A phenylalanine on a loop marked the binding site of this target, a flavin reductase like domain-containing protein. Nearby lay largely hydrophobic strands and loops offering hydrogen bonds. The binder was a helical minibinder of 86 residues.

Target sequence: MKEHGIELSGVSLKNKFINCLSLFTTGITSIIYKKDSQYEGITVNSFAPVSLKPKIIMWCLDKTSKSKKNFLRKNVIYKIIFLSKKQKKISKKLASTNNTFNKLYLNNIVKESLGYLECKLYKTYNVGDHYLVLHKVKSFKILKGKEPLIFFKSNYF

Starting binder: SDEEVERFGEKLAELGERLRENPSDEEIQEEMRELAEELLEEAVKSGNSAILFLFVAAVQHLNAYAGIEALEAMLEAFRRAGESSS

Predicted starting complex, target first:
């Protein structure tokens, strides 16, 4: 089985460096918004802060997402929830399609989390098969006494 | 290009390791910020999502090791990228 996309020679160092970069541990966040009387959300590991003054954060939205238009609305409050170690199943559920849920379920997600940001869309950048999404933070809450859900080498910890 | 992604990835790996080992070194922080700015501009210009995710990793490294204040100059880079996008 020798039909690698890189011909096995001059690009093996690229794969080693990219694999090394995957050793960087990330947290996991869920981006959630209200849709009619229910909620929808997705889970990403691309969350990062951008600025303290003003409070700006970013994340990346895959254009293959069926709900992509709903994440790009300017007058919607997006709740960005920092998932705890106990929330591996929630992370997997929100990574799949058709993840609509009610307020009670949202309240349980929030209650078990590390905390959250409430944000509005600030800017989007079109980058190939993804959007780079910037949000302005309007409010936040920290919930104490919990450990983060960790993503490392494509696995949860 | 694949060569461009590899070059950026090698630079990110080198700077990321230095930043992890010396997180308060302002010169290393500045080098990582400059790399992040370059990655953002190239990602938007080329539409290459591999470069986009290298940009995300650079920003995540800065925040994880140096803190959010190390990112203060990044807003100008975003403004420049927005001016060059359609």
């Amino acid at each position: 089985m020798k039909e690698h996309g890189i011909e096995l020679s001059g690009v093996s160092l690229k794969n080693k460096f990219i694999n090394c970069l995957s050793l960087f541990t990330t947290g996991i966040t869920s981006i959630i918004y209200k849709k009619d009387s229910q909620y929808e959300g997705i889970t990403v590991n691309s969350f990062a802060p951008v600025s303290l003054k003003p409070k700006i954060i970013m994340w990346c939205l895959d254009k293959t997402s069926k709900s992509k238009k709903n994440f790009l609305r300017k007058n919607v409050i997006y709740k960005i929830i920092f998932l705890s170690k106990k929330q591996k199943k929630i992370s997997k559920k929100l990574a799949s399609t058709n993840n609509t849920f009610n307020k009670l379920y949202l309240n349980n997600i929030v209650k078990e989390s590390l905390g959250y940001l409430e944000c509005k869309l600030y800017k989007t950048y079109n980058v190939g098969d993804h959007y780079l999404v910037l949000h302005k933070v309007k409010s936040f809450k920290i919930l104490k006494g919990k450990e983060p859900l960790i993503f490392f080498k494509s696995n949860y910890f | 290009s694949d060569e461009e992604v590899e070059r950026f990835g090698e630079k990110l790996a080198e700077l990321g390791e230095r930043l992890r080992e010396n997180p308060s070194d302002e010169e290393i922080q500045e080098e990582m910020r400059e790399l992040a700015e370059e990655l953002l501009e190239e990602a938007v210009k080329s539409g290459n999502s591999a470069i986009l995710f290298l940009f995300v990793a650079a920003v995540q490294h800065l925040n994880a090791y140096a803190g959010i204040e190390a990112l203060e100059a990044m807003l100008e880079a975003f403004r420049r990228a927005g001016e060059s996008s359609s």

All structures were modelled, so every binding effect was a prediction rather than a measurement.

The binder's third helix supplied most of the starting interface. Its Q60, H61 and Y65 gathered around that phenylalanine, target F24, while the fourth helix reached target V50 and Y125. Each design was made from the baseline, the best binder so far, and its edits were kept only if it improved on that baseline.

## Design 1

For the variant with L52→F and N63→V, predicted affinity declined sharply. In the third helix, binder L52 had rested against target C60, V127 and L132, and binder N63 against target P49. The variant could not be placed reliably, so crowding by the larger ring remained only a possibility.

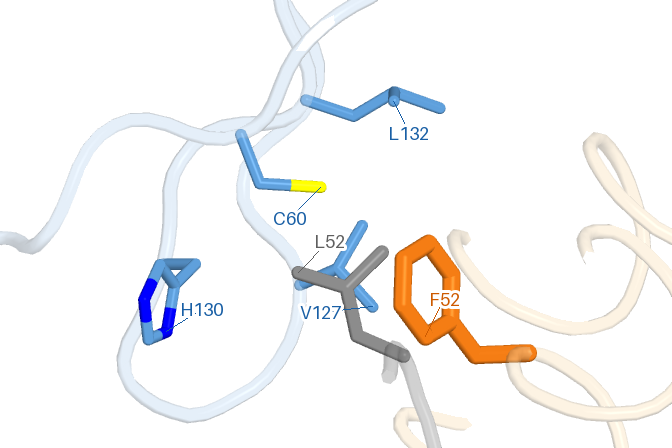
L52→F, with the old side chain gray, the new one orange, and target C60, V127, H130 and L132 blue. Here and below, any dashes link polar atoms that lie close in one sampled model; a bond that most other predictions lack is treated as absent in the text.

## Design 2

Applied to the baseline, G47→N and M74→I were predicted to be about neutral for binding. The loop asparagine, like the glycine before it, hydrogen-bonded to the backbone of target G128. In the fourth helix, either residue at 74 only grazed target V50. Although binder L75 lost contact with target P54, little else changed, and neither edit was kept.

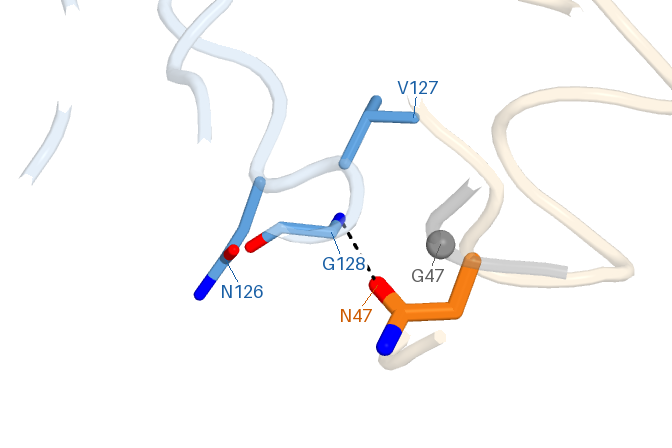
G47→N beside target N126, V127 and G128.

## Design 3

The reading of G47→N with I68→P was a probable gain in predicted affinity. Binder N47 again bonded to the backbone of target G128, while the proline kept isoleucine's contact with target L52 but gave up target P49. The contacts did not explain the gain, though proline may have stiffened its loop in a useful shape. Both edits entered the baseline.

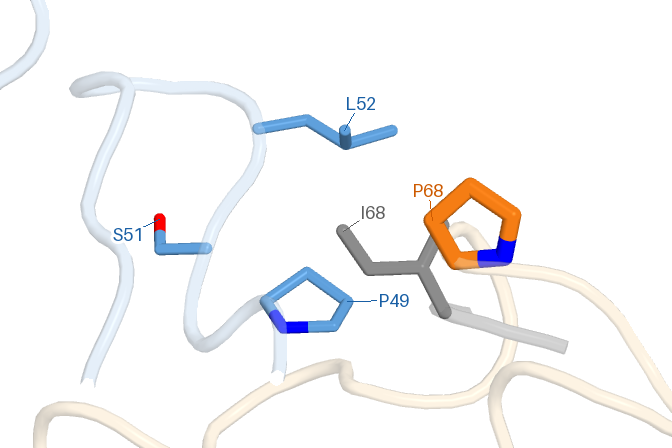
I68→P near target P49, S51 and L52.

## Design 4

With E41→D and H61→L, computed affinity declined. Neither acid at 41, in the second helix, made steady contact with the target. Leucine still met target F24, as histidine had, but binder Y65 lost its hold on that ring, suggesting that histidine helped to arrange the cluster.

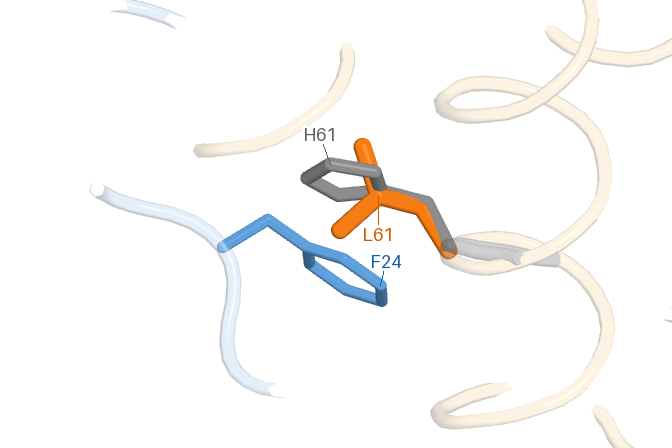
H61→L beside target F24.

## Design 5

Introduced into the baseline, H61→W and A81→F strongly disfavored binding in the model. In the fourth helix, F81 lay against target Y125, which alanine had scarcely reached. Tryptophan retained contact with target F24, but binder Y65 again lost it, a cost that may have outweighed the added packing.

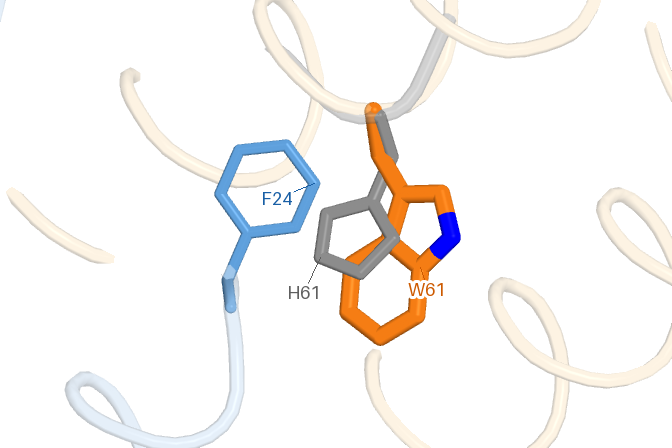
H61→W beside target F24.

## Design 6

Taken together, F53→Y and P68→G pointed to a large loss in predicted affinity. Tyrosine preserved the third helix's packing against target C60 and H130 and added a hydrogen bond to the latter. Glycine, however, surrendered most of proline's contact with target L52. A looser loop or the cost of burying a hydroxyl could have been responsible.

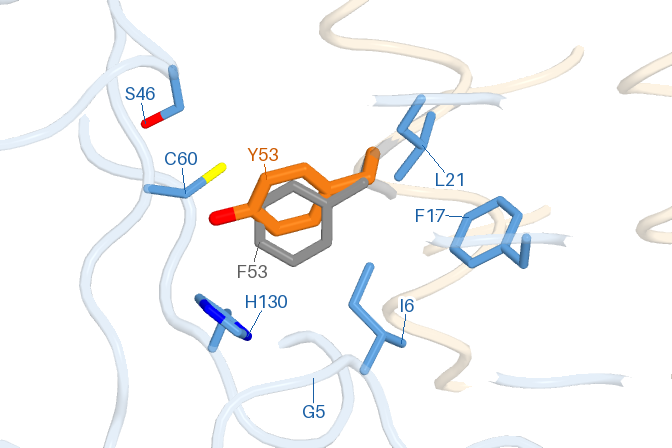
F53→Y among target F17, L21, C60 and H130.

## Design 7

For the S49→N and Q60→T variant, modelled affinity fell steeply. Binder S49 had hydrogen-bonded to target D129, and binder Q60 to the backbone of target N45 and F47. No dependable bound structure emerged, but threonine was plausibly too short to reach glutamine's partners.

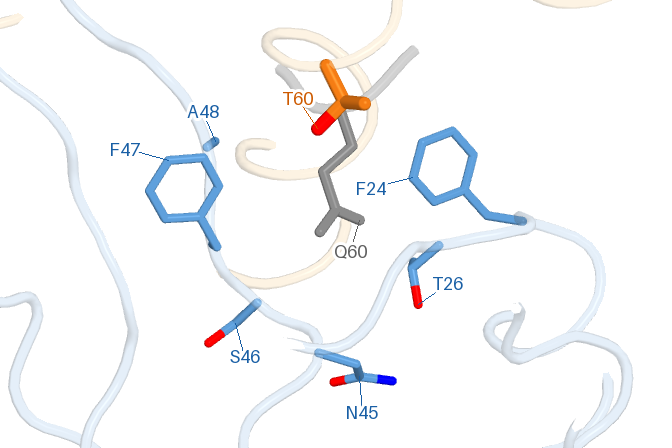
Q60→T with target F24, N45, S46 and F47.

## Design 8

Applied to the baseline, F53→D and L75→V were expected to weaken binding greatly. Aspartate met target L21 in place of C60 and H130, bringing a charge near a hydrophobic side chain. In the fourth helix, leucine had spanned target V50, S51, P54 and I56, whereas the shorter valine merely brushed S51. Packing was thus lost at both positions.

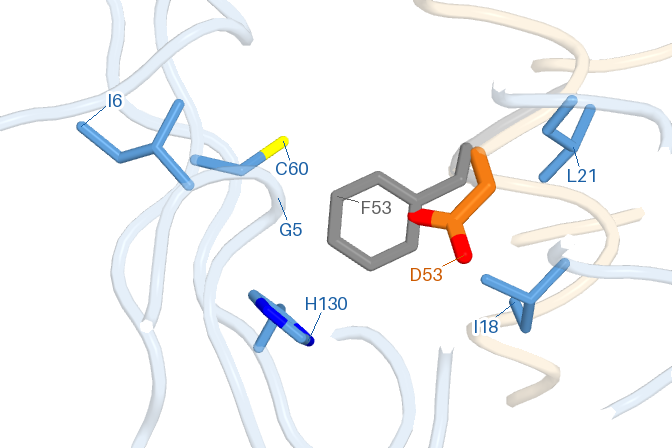
F53→D near target L21, C60 and H130.

## Design 9

The reading of P68→L with E69→D was a probable loss in computed affinity. Leucine added target P49 to the existing contact with target L52, which either acid at 69 only skimmed. Since packing increased, the loss might instead have reflected the removal of proline's restraint on the loop.

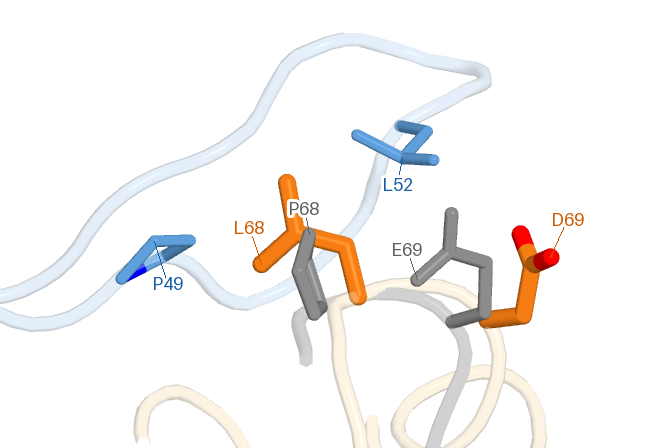
P68→L and E69→D beside target P49 and L52.

## Design 10

With F53→L and E69→L, predicted affinity dropped sharply. Leucine at 53 lost the ring's contacts with target C60 and H130 and hardly reached target L21, while position 69 stayed at the fringe of target L52. Hydrophobicity alone seemed insufficient at 53, where a broad, flat ring may have fitted better.

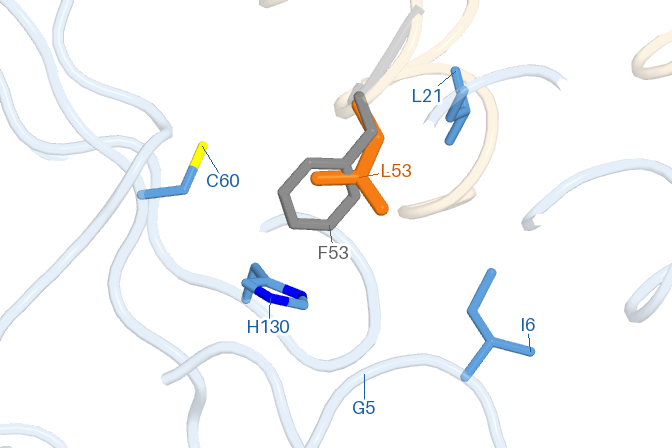
F53→L near target L21, C60 and H130.

## Design 11

Added to the baseline, V44→R and S49→T strongly disfavored modelled binding. From the second helix, arginine lay against target Y125, which valine had only grazed. Threonine kept serine's hydrogen bond to target D129 and added packing and a bond to its backbone. These gains left the result unexplained, although binder L75 did lose contact with target I56.

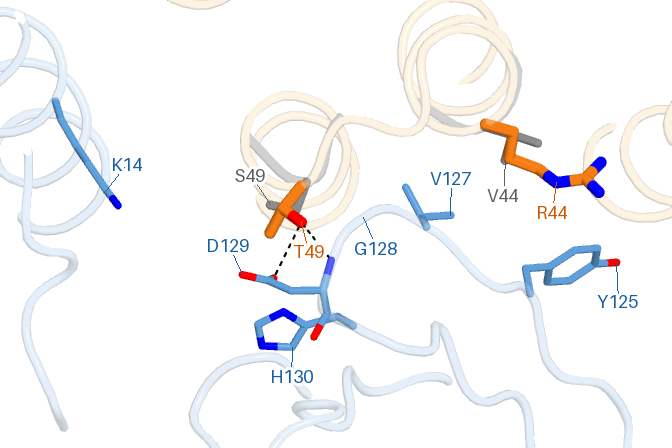
S49→T and V44→R with target Y125, V127 and D129.

## Design 12

Together, M74→I and F78→L pointed to a gain in predicted affinity. Position 74 remained marginal to target V50. At 78, leucine kept the packing against target V50 and Y125 and the backbone hydrogen bond to Y125, but relinquished target L132 and L134. Elsewhere, binder D2 and V59 lost contact with target L13 and A48, respectively.

Reduced contact offered no clear explanation, though the fourth helix may have settled with less strain. Neither edit was tested alone, and both joined the baseline.

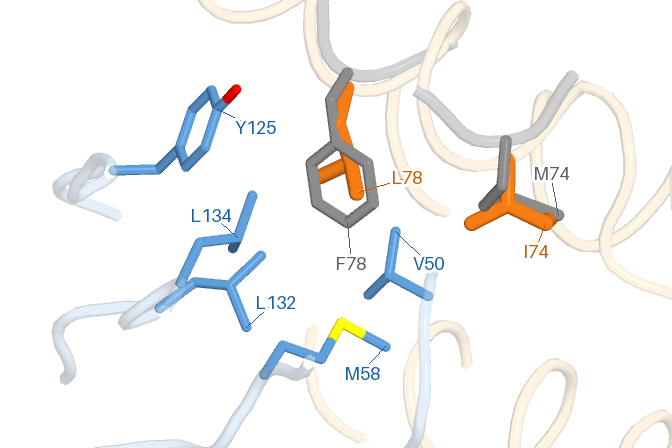
F78→L and M74→I with target V50, Y125, L132 and L134.

## Design 13

For the Q60→M and L78→F variant, computed affinity declined steeply. The restored phenylalanine regained target L132 and L134. Methionine lay against target F24, T26 and S46 but lacked glutamine's bonds to the backbone of target N45 and F47. Covering that polar loop without supplying an amide was a likely cost.

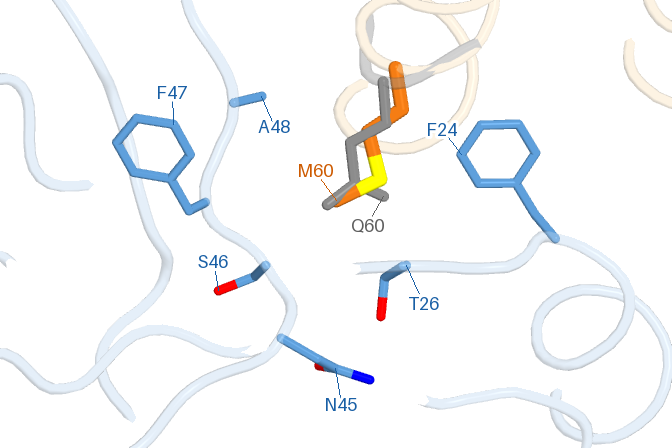
Q60→M among target F24, T26, N45, S46 and F47.

## Design 14

Applied to the baseline, the loop edits N48→S and L71→G disfavored predicted binding. Position 48 remained at the edge of target V127. Leucine at 71 had covered target P49 and V50, whereas glycine scarcely met V50. A new hydrogen bond from binder N63 to the backbone of target P49 apparently did not compensate.

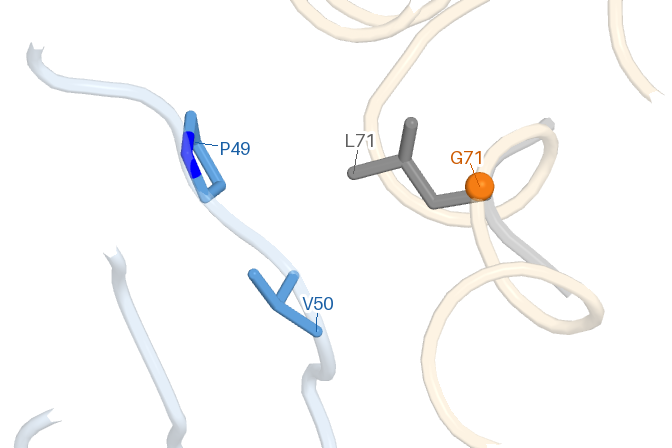
L71→G beside target P49 and V50.

## Design 15

The reading of G9→F with Q60→V was a large loss in expected affinity. Binder G9, in the first helix, had made no lasting target contact, and the variant's placement was too uncertain to interpret. Valine could not have supplied glutamine's side-chain hydrogen bonds, although a bulky ring at 9 might also have disturbed the fold.

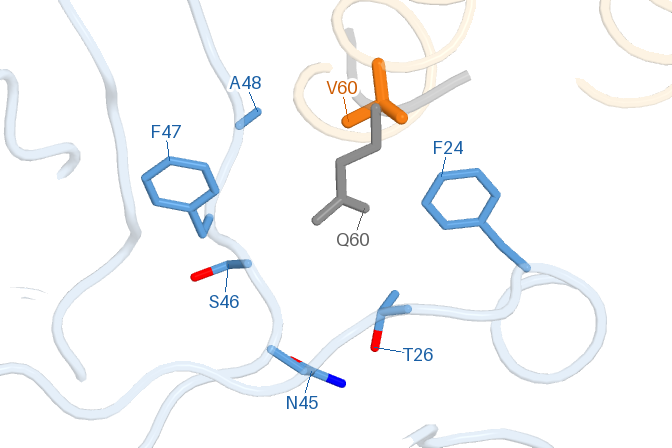
Q60→V with target F24, N45, S46 and F47.

## Design 16

With A13→K and V56→A, modelled affinity fell sharply. Position 13, in the first helix, had no steady target partner before or after. In the third helix, valine had rested on target S46, while alanine only brushed target M58. The smaller side chain may have left a central gap, though the lysine's effect could not be separated.

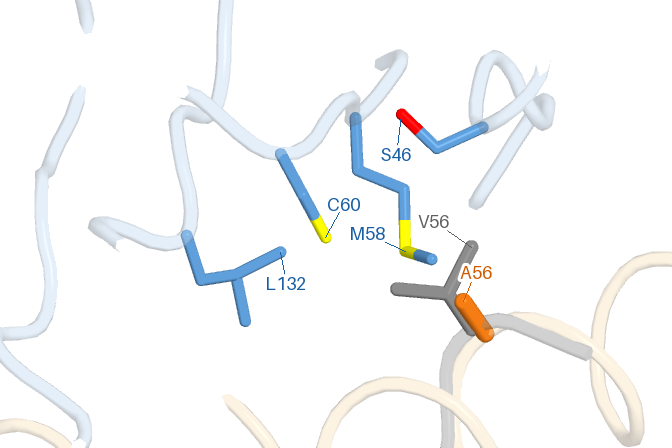
V56→A among target S46, M58, C60 and L132.

## Design 17

Introduced into the baseline, H61→W and L71→E were predicted to impair binding greatly. Tryptophan again met target F24 while binder Y65 lost it. Glutamate kept target V50 but lost P49, placing a charge on a nonpolar patch. New contacts from binder N63 to target P49 and binder L78 to target L134 seemed insufficient to offset these changes.

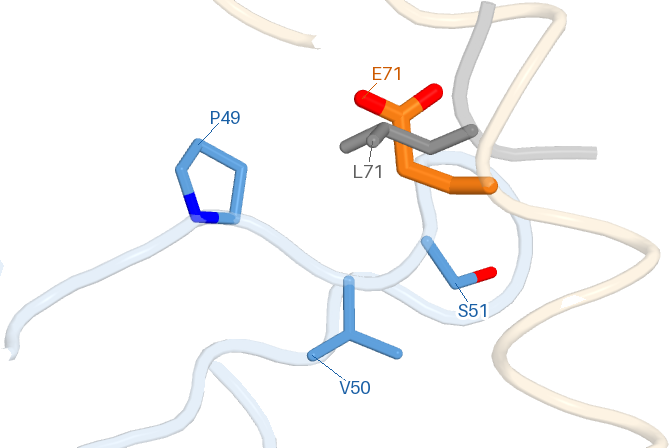
L71→E beside target P49, V50 and S51.

## The binder and its site

The best design overall was design 12, which carried G47→N, I68→P, M74→I and F78→L and was predicted to bind far better than the start.

Final binder: SDEEVERFGEKLAELGERLRENPSDEEIQEEMRELAEELLEEAVKSNNSAILFLFVAAVQHLNAYAGPEALEAILEALRRAGESSS

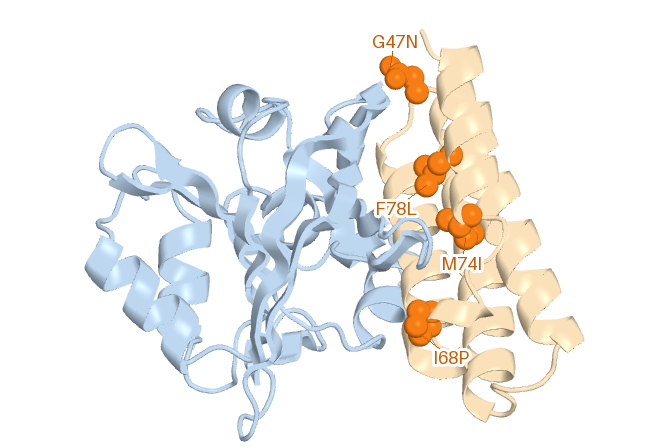
The final complex, with the target pale blue, the binder pale orange, and side chains that differed from the start as orange spheres.

The predictions favored a third helix that combined hydrophobic packing with well-placed polar groups. Binder Q60 offered an amide to the backbone of target N45 and F47, and binder H61 and Y65 shared target F24. Binder L52 and an aromatic F53 met the surface around target C60, while binder V56 covered target S46. At the edge, binder N47 and S49 hydrogen-bonded to target G128 and D129. Beyond that helix, the preferred binder had proline at 68 and leucines at 71, 75 and 78 around target V50.

Because edits came in pairs, preferences at single positions remained inferences. Within that limit, the predictions argued against replacing binder Q60, H61, F53 or P68, against shrinking the side chains at 56, 71 or 75, and against putting acids on hydrophobic patches. They favored preserving this fit over simply adding contacts.